Engineer: The target is a bacterial transcriptional regulator of the XRE family, possibly just one domain of it. The binder is an antibody Fv, with each chain numbered sequentially.

Target: MNSEQRLRIIEEKLGATGMTINVWAKNAELDHRIVEDLIAGKLRGTHGIALNARKKMEEFFGPIFEP

Starting heavy and light chains: VH: EVQLVESGGGLVQPGGSLRLSCAASGFTLSLIQMHWVRQAPGKGLEWVASILAIGGFISYADSVKGRFTISADTSKNTAYLQMNSLRAEDTAVYYCARADNGKPPGSGFAYWGQGTLVTVSS VL: DIQMTQSPSSLSASVGDRVTITCRASQSISNYLAWYQQKPGKAPKLLIYSASTLQSGVPSRFSGSRSGTDFTLTISSLQPEDFATYYCQQLNDVPYTFGQGTKVEIK

Where is the site?

Analyst: It runs from target Glu11 to Ala28, covering helical stretches and the Gly18 to Thr20 loop between them, and includes Phe60. All structures and binding changes here are computed, with nothing measured at the bench.

Engineer: Does heavy Q33L damage binding?

Analyst: It does; predicted binding suffers. Like Gln33, this CDR-H1 leucine lies against target Met19 and shares a backbone hydrogen bond with Thr17. Heavy Ile58 loses its backbone bond to target Asn27, but the contacts offer no clear explanation. The start remains the running best.

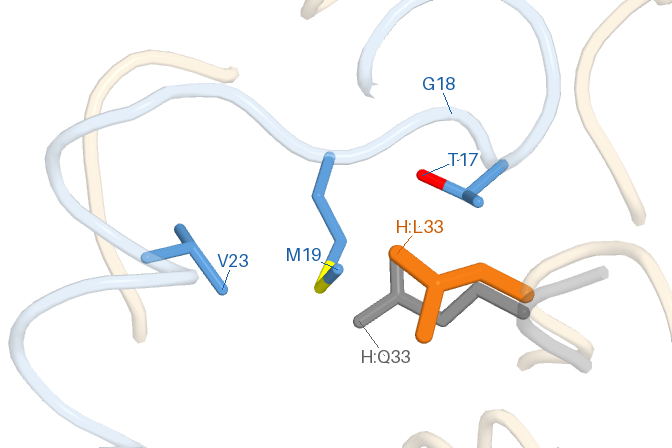
Heavy Q33L near target Thr17 and Met19, with the old side chain gray, the new one orange and target residues blue. The close-ups each come from a single predicted structure, whose polar contacts are dashed; some don't hold up in repeat predictions, and the text doesn't count them.

Engineer: Up, down or flat for light L91M with Y96F?

Analyst: Down, in the prediction, so neither is kept. In CDR-L3, position 91 still grazes target Thr20 and position 96 still rests on Val23. The missing tyrosine hydroxyl might matter, but neither the contacts nor this pairing can establish that.

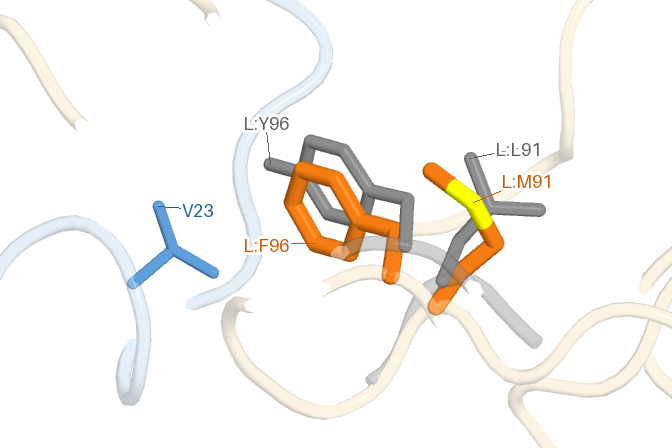
Light Y96F and L91M, with target Val23.

Engineer: Is the effect of heavy L31E, F57I and N101S positive, negative or null?

Analyst: Null, with predicted affinity about level, and the start stays. In CDR-H2, Phe57 covers target Met19, Trp24, Asn27 and Phe60; the smaller isoleucine holds only Met19 and Asn27. Heavy Glu31 skims target Ala16 and Thr17 as leucine does, while heavy Ser101 loses a faint touch on Gly15 and Ala16. Light Asp93 gains contact with target Asn22, so losses and gains may cancel.

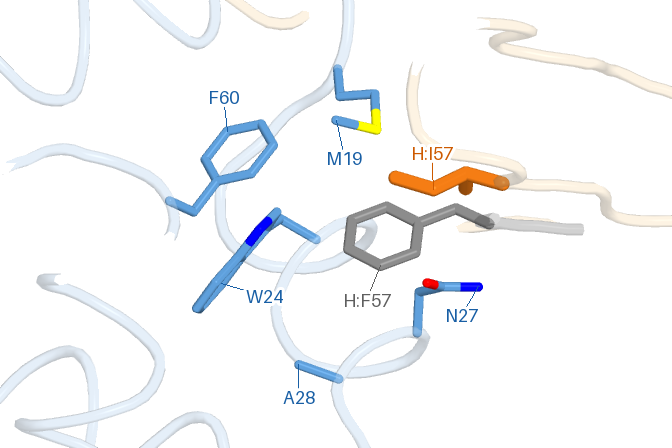
Heavy F57I beside target Met19, Trp24, Asn27 and Phe60.

Engineer: Any benefit from heavy L31P and F57I with light Y96R?

Analyst: None. The mutant is a large predicted liability and is dropped, with no reliable pose to inspect. F57I is tolerated in the previous combination, so suspicion falls on proline constraining CDR-H1, or on arginine bringing charge to where light Tyr96 meets the nonpolar target Val23.

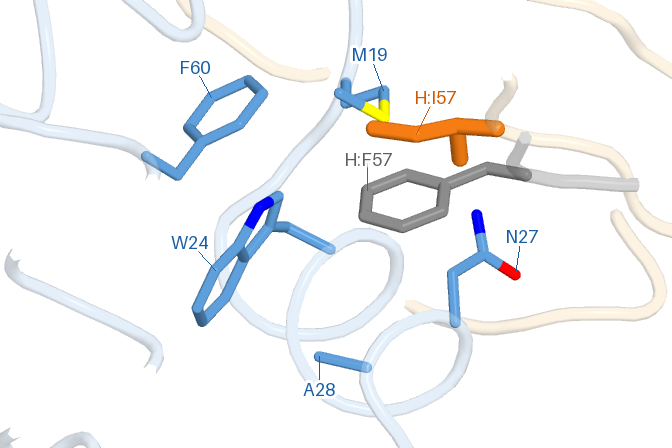
Heavy F57I, with target Met19, Trp24, Asn27 and Phe60.

Engineer: Do heavy P105Q and light N92T and V94I hurt binding?

Analyst: They don't; modelled binding is stable, and none is adopted. In CDR-H3, Pro105 sits against target Glu11, Leu14 and Gly15. Glutamine keeps Leu14, reaches Thr20 and hydrogen-bonds to the Ile21 backbone. Light Thr92 keeps its backbone bond to target Thr20 but loses the bond to Asn22, and light Ile94 reproduces valine's contacts. Heavy Ile58 loses its bond to target Asn27. It looks like an even trade.

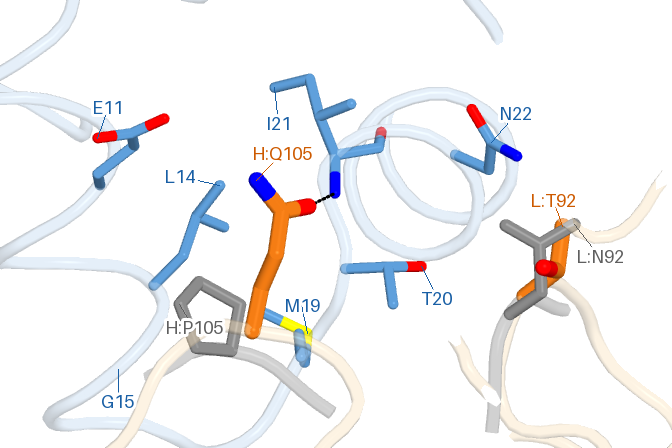
Heavy P105Q and light N92T near target Leu14, Thr20, Ile21 and Asn22.

Engineer: Which way does binding go with heavy N101G and G106A plus light Y32S?

Analyst: Down, as computed, so the start holds. Both heavy positions stay in only glancing contact. In CDR-L1, Tyr32 lies against target Thr20, which serine hardly reaches. Losing the ring's broad surface is a plausible cause, though it isn't isolated.

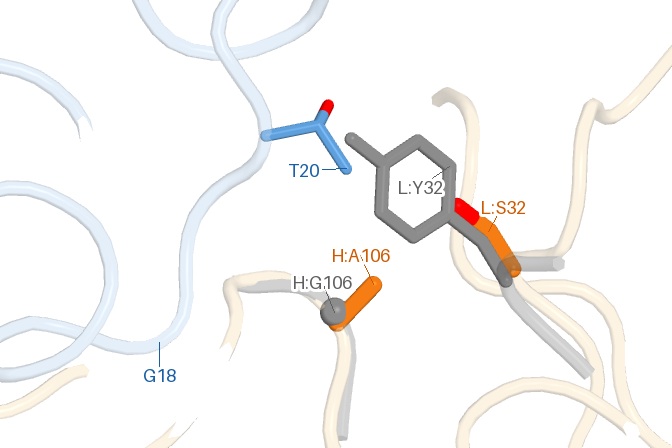
Heavy G106A and light Y32S, with target Gly18 and Thr20.

Engineer: Positive, negative or null for heavy S59P with light Y32L?

Analyst: Strongly negative in the prediction, and the pair is discarded. The pose is too uncertain to read. Proline cannot supply heavy Ser59's hydrogen bond to target Asn27 and may distort the strand, while leucine removes the light-chain ring over Thr20. Either could be responsible.

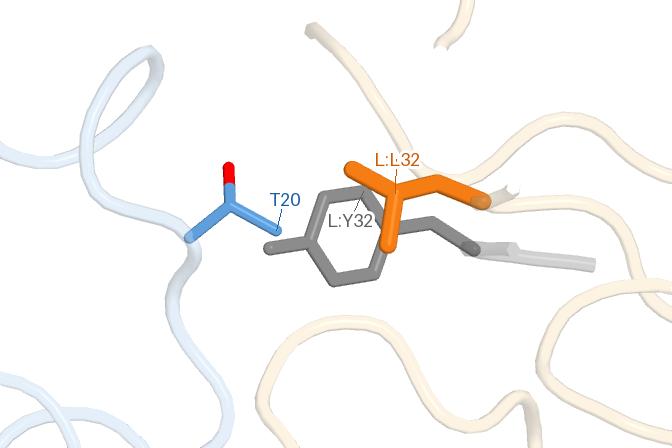
Light Y32L, with target Thr20.

Engineer: Is anything gained from heavy I32Y and S59N with light D93N?

Analyst: No predicted benefit, no harm, and no new running best. Heavy Tyr32 gives up isoleucine's packing on target Thr17 and only brushes Ala16. Heavy Asn59 preserves the hydrogen bond to target Asn27, though heavy Ile58 loses its own. Neutral light Asn93 forfeits the salt bridge to target Lys26. The contacts don't explain why these losses cost so little.

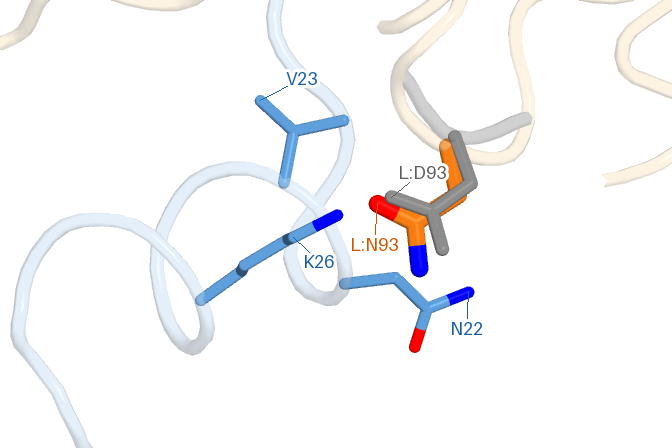
Light D93N near target Asn22, Val23 and Lys26.

Engineer: Do heavy F57K and light N92V damage binding?

Analyst: They do; predicted binding suffers badly, no dependable pose emerges, and both are dropped. Lysine would put a charge on the largely hydrophobic patch around target Met19, Trp24 and Phe60. Valine cannot make light Asn92's side-chain bond to target Asn22, but the threonine mutant manages without that bond, so lysine seems the likelier cause.

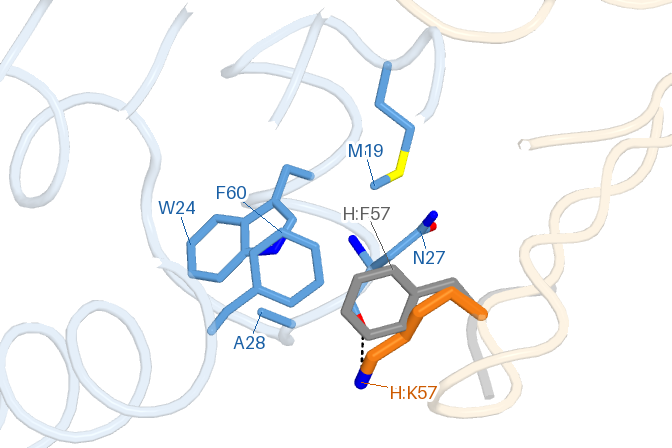
Heavy F57K, with target Met19, Trp24 and Phe60.

Engineer: Up, down or flat for heavy L31E, M34I and K103G?

Analyst: Up, by the prediction, and this becomes the running best. Positions 31 and 103 still only skim the target, and 34 makes no lasting contact. Heavy Asn101 now settles on target Ala16, while heavy Pro105 leaves Gly15. The gain may come indirectly from loop shape or charge, and no single substitution can take credit.

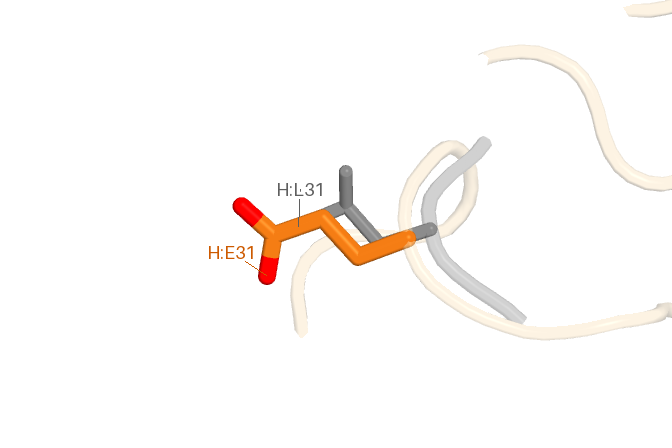
Heavy L31E, with no target residue close enough to be drawn.

Engineer: On that background, what is the effect of heavy F57W with A99M?

Analyst: Negative, with a large predicted loss, so neither is kept. Tryptophan retains target Trp24, Asn27 and Phe60 but loses Met19, and heavy Leu52 loses Phe60. Heavy Met99 presses on target Gly18, which alanine only grazes, and heavy Pro105 regains Gly15. The added bulk at either position may disturb the fit.

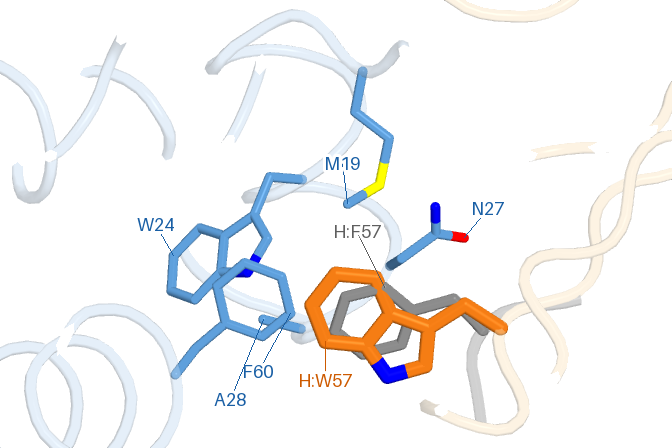
Heavy F57W beside target Met19, Trp24, Asn27 and Phe60.

Engineer: Any benefit from heavy G55A?

Analyst: Yes, a predicted benefit, and it joins the running best. Glycine has no stable target contact, whereas alanine just reaches target Phe60. This substitution comes alone, so the credit is its own. The methyl probably extends the nonpolar contact, and may also steady CDR-H2.

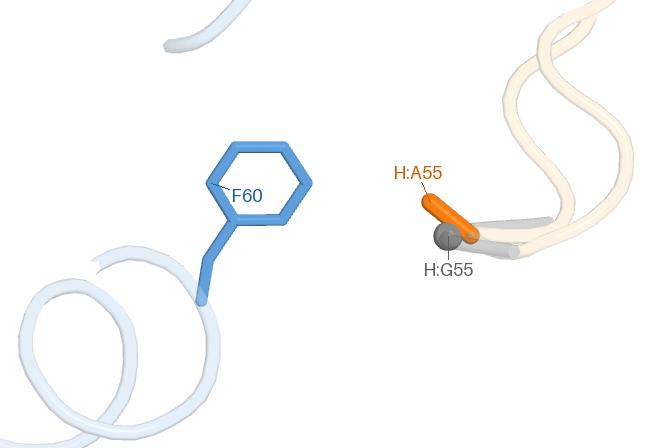
Heavy G55A, with target Phe60.

Engineer: Do light L91D and V94E harm binding?

Analyst: They don't; predicted binding improves, and both carry forward. Light Glu94 keeps valine's contact with target Val23 and backbone bond to Lys26, and trades packing on Lys26 for a hydrogen bond to Asn27. Light Asp91 still only grazes target Thr20, and heavy Ile58 loses its bond to Asn27. The new bond and extra negative charge near Lys26 may help, but the two substitutions are not separated.

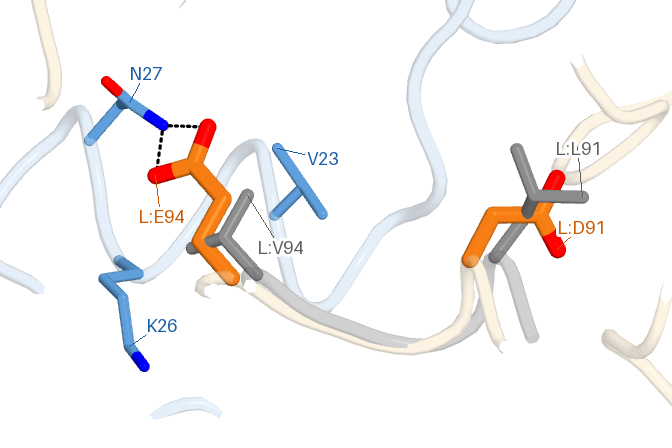
Light V94E and L91D, with target Val23, Lys26 and Asn27.

Engineer: Up, down or flat for heavy G106L with light Y96D?

Analyst: Far down in the prediction, so the running best stands. Light Asp96 loses tyrosine's contact with target Val23, and heavy Leu106 brushes Thr20 but no longer Met19. Heavy Ser59 regains its bond to target Asn27, but heavy Leu52 leaves Met19, light Asn92 loses its bond to Thr20, and light Asp93 leaves Asn22. Lost nonpolar cover, crowding in CDR-H3 or both could be unseating the interface.

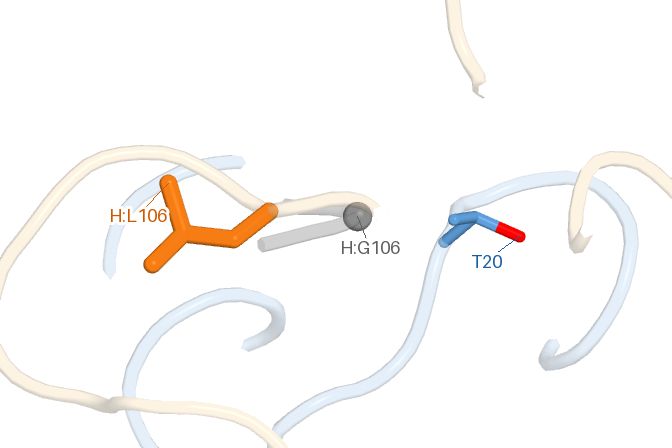
Heavy G106L, with target Thr20.

Engineer: Is light D93Q positive, negative or null?

Analyst: Null, as modelled, and it isn't adopted. Glutamine loses aspartate's salt bridge to target Lys26 and only skims Asn22 and Val23. Light Glu94 takes over the bridge and packs against Lys26, giving up its backbone bond there. The neighbouring acid appears to compensate.

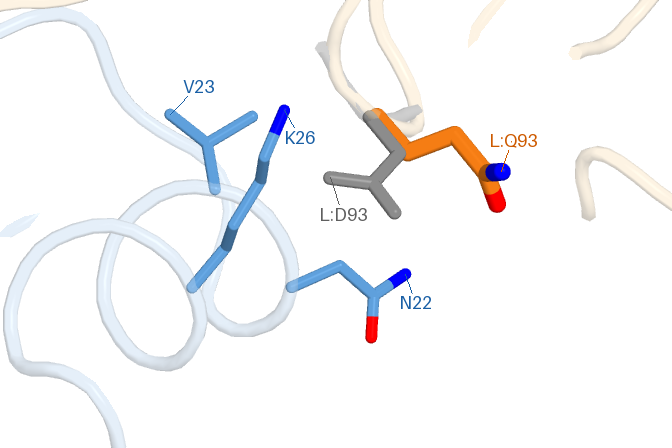
Light D93Q near target Asn22, Val23 and Lys26.

Engineer: Any benefit from heavy Q33Y and S59T with light D93L?

Analyst: None. Predicted binding falls sharply, leaving no trustworthy pose, and the mutant is dropped. Heavy Ser59 only grazes target Asn27 by now, and light Asp93 has been replaced without loss in other mutants, though by polar residues. Tyrosine may crowd heavy Gln33's place beside target Thr17 and Met19, but the cause is unresolved.

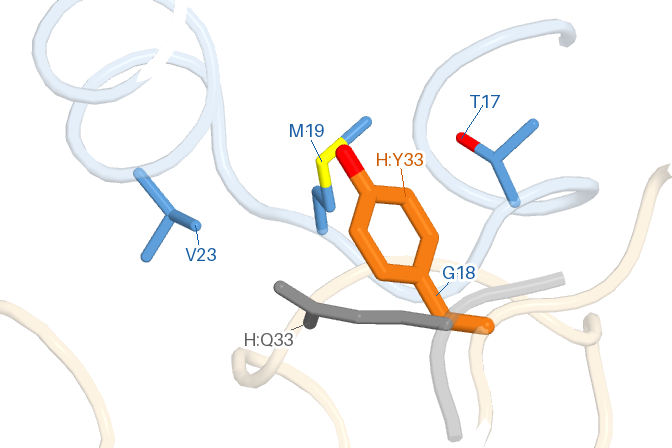
Heavy Q33Y, laid onto the earlier design's pose, with target Thr17 and Met19.

Engineer: Which design is best overall?

Analyst: The one with heavy L31E, M34I, G55A and K103G and light L91D and V94E. It is predicted to bind far better than the start, with a confidently modelled interface.

Final heavy and light chains: VH: EVQLVESGGGLVQPGGSLRLSCAASGFTLSEIQIHWVRQAPGKGLEWVASILAIAGFISYADSVKGRFTISADTSKNTAYLQMNSLRAEDTAVYYCARADNGGPPGSGFAYWGQGTLVTVSS VL: DIQMTQSPSSLSASVGDRVTITCRASQSISNYLAWYQQKPGKAPKLLIYSASTLQSGVPSRFSGSRSGTDFTLTISSLQPEDFATYYCQQDNDEPYTFGQGTKVEIK

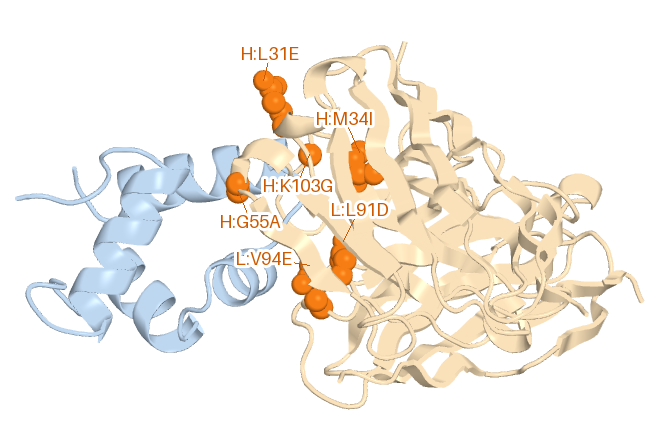
The final complex, with the target pale blue, the binder pale orange and the changed side chains as orange spheres.

Engineer: What does this target want from a binder?

Analyst: The predictions favor nonpolar cover for target Met19, Trp24 and Phe60, supplied by heavy Leu52, Phe57 and a small Ala55. Heavy Gln33 bonds backbone to backbone with target Thr17, and heavy Pro105 lies against Glu11 and Leu14.

On the light chain, they favor tyrosines at 32 and 96 over target Thr20 and Val23. Polar residues at 92 to 94 suit target Asn22, Lys26 and Asn27, with an acid near Lys26, although that salt bridge looks dispensable in one combination.

They disfavor leucine at heavy 33. More tentatively, since these substitutions come in groups, they argue against lysine or tryptophan at heavy 57, charge at light 96, losing the ring at light 32, proline at heavy 31 or 59, and bulk at heavy 33, 99 or 106.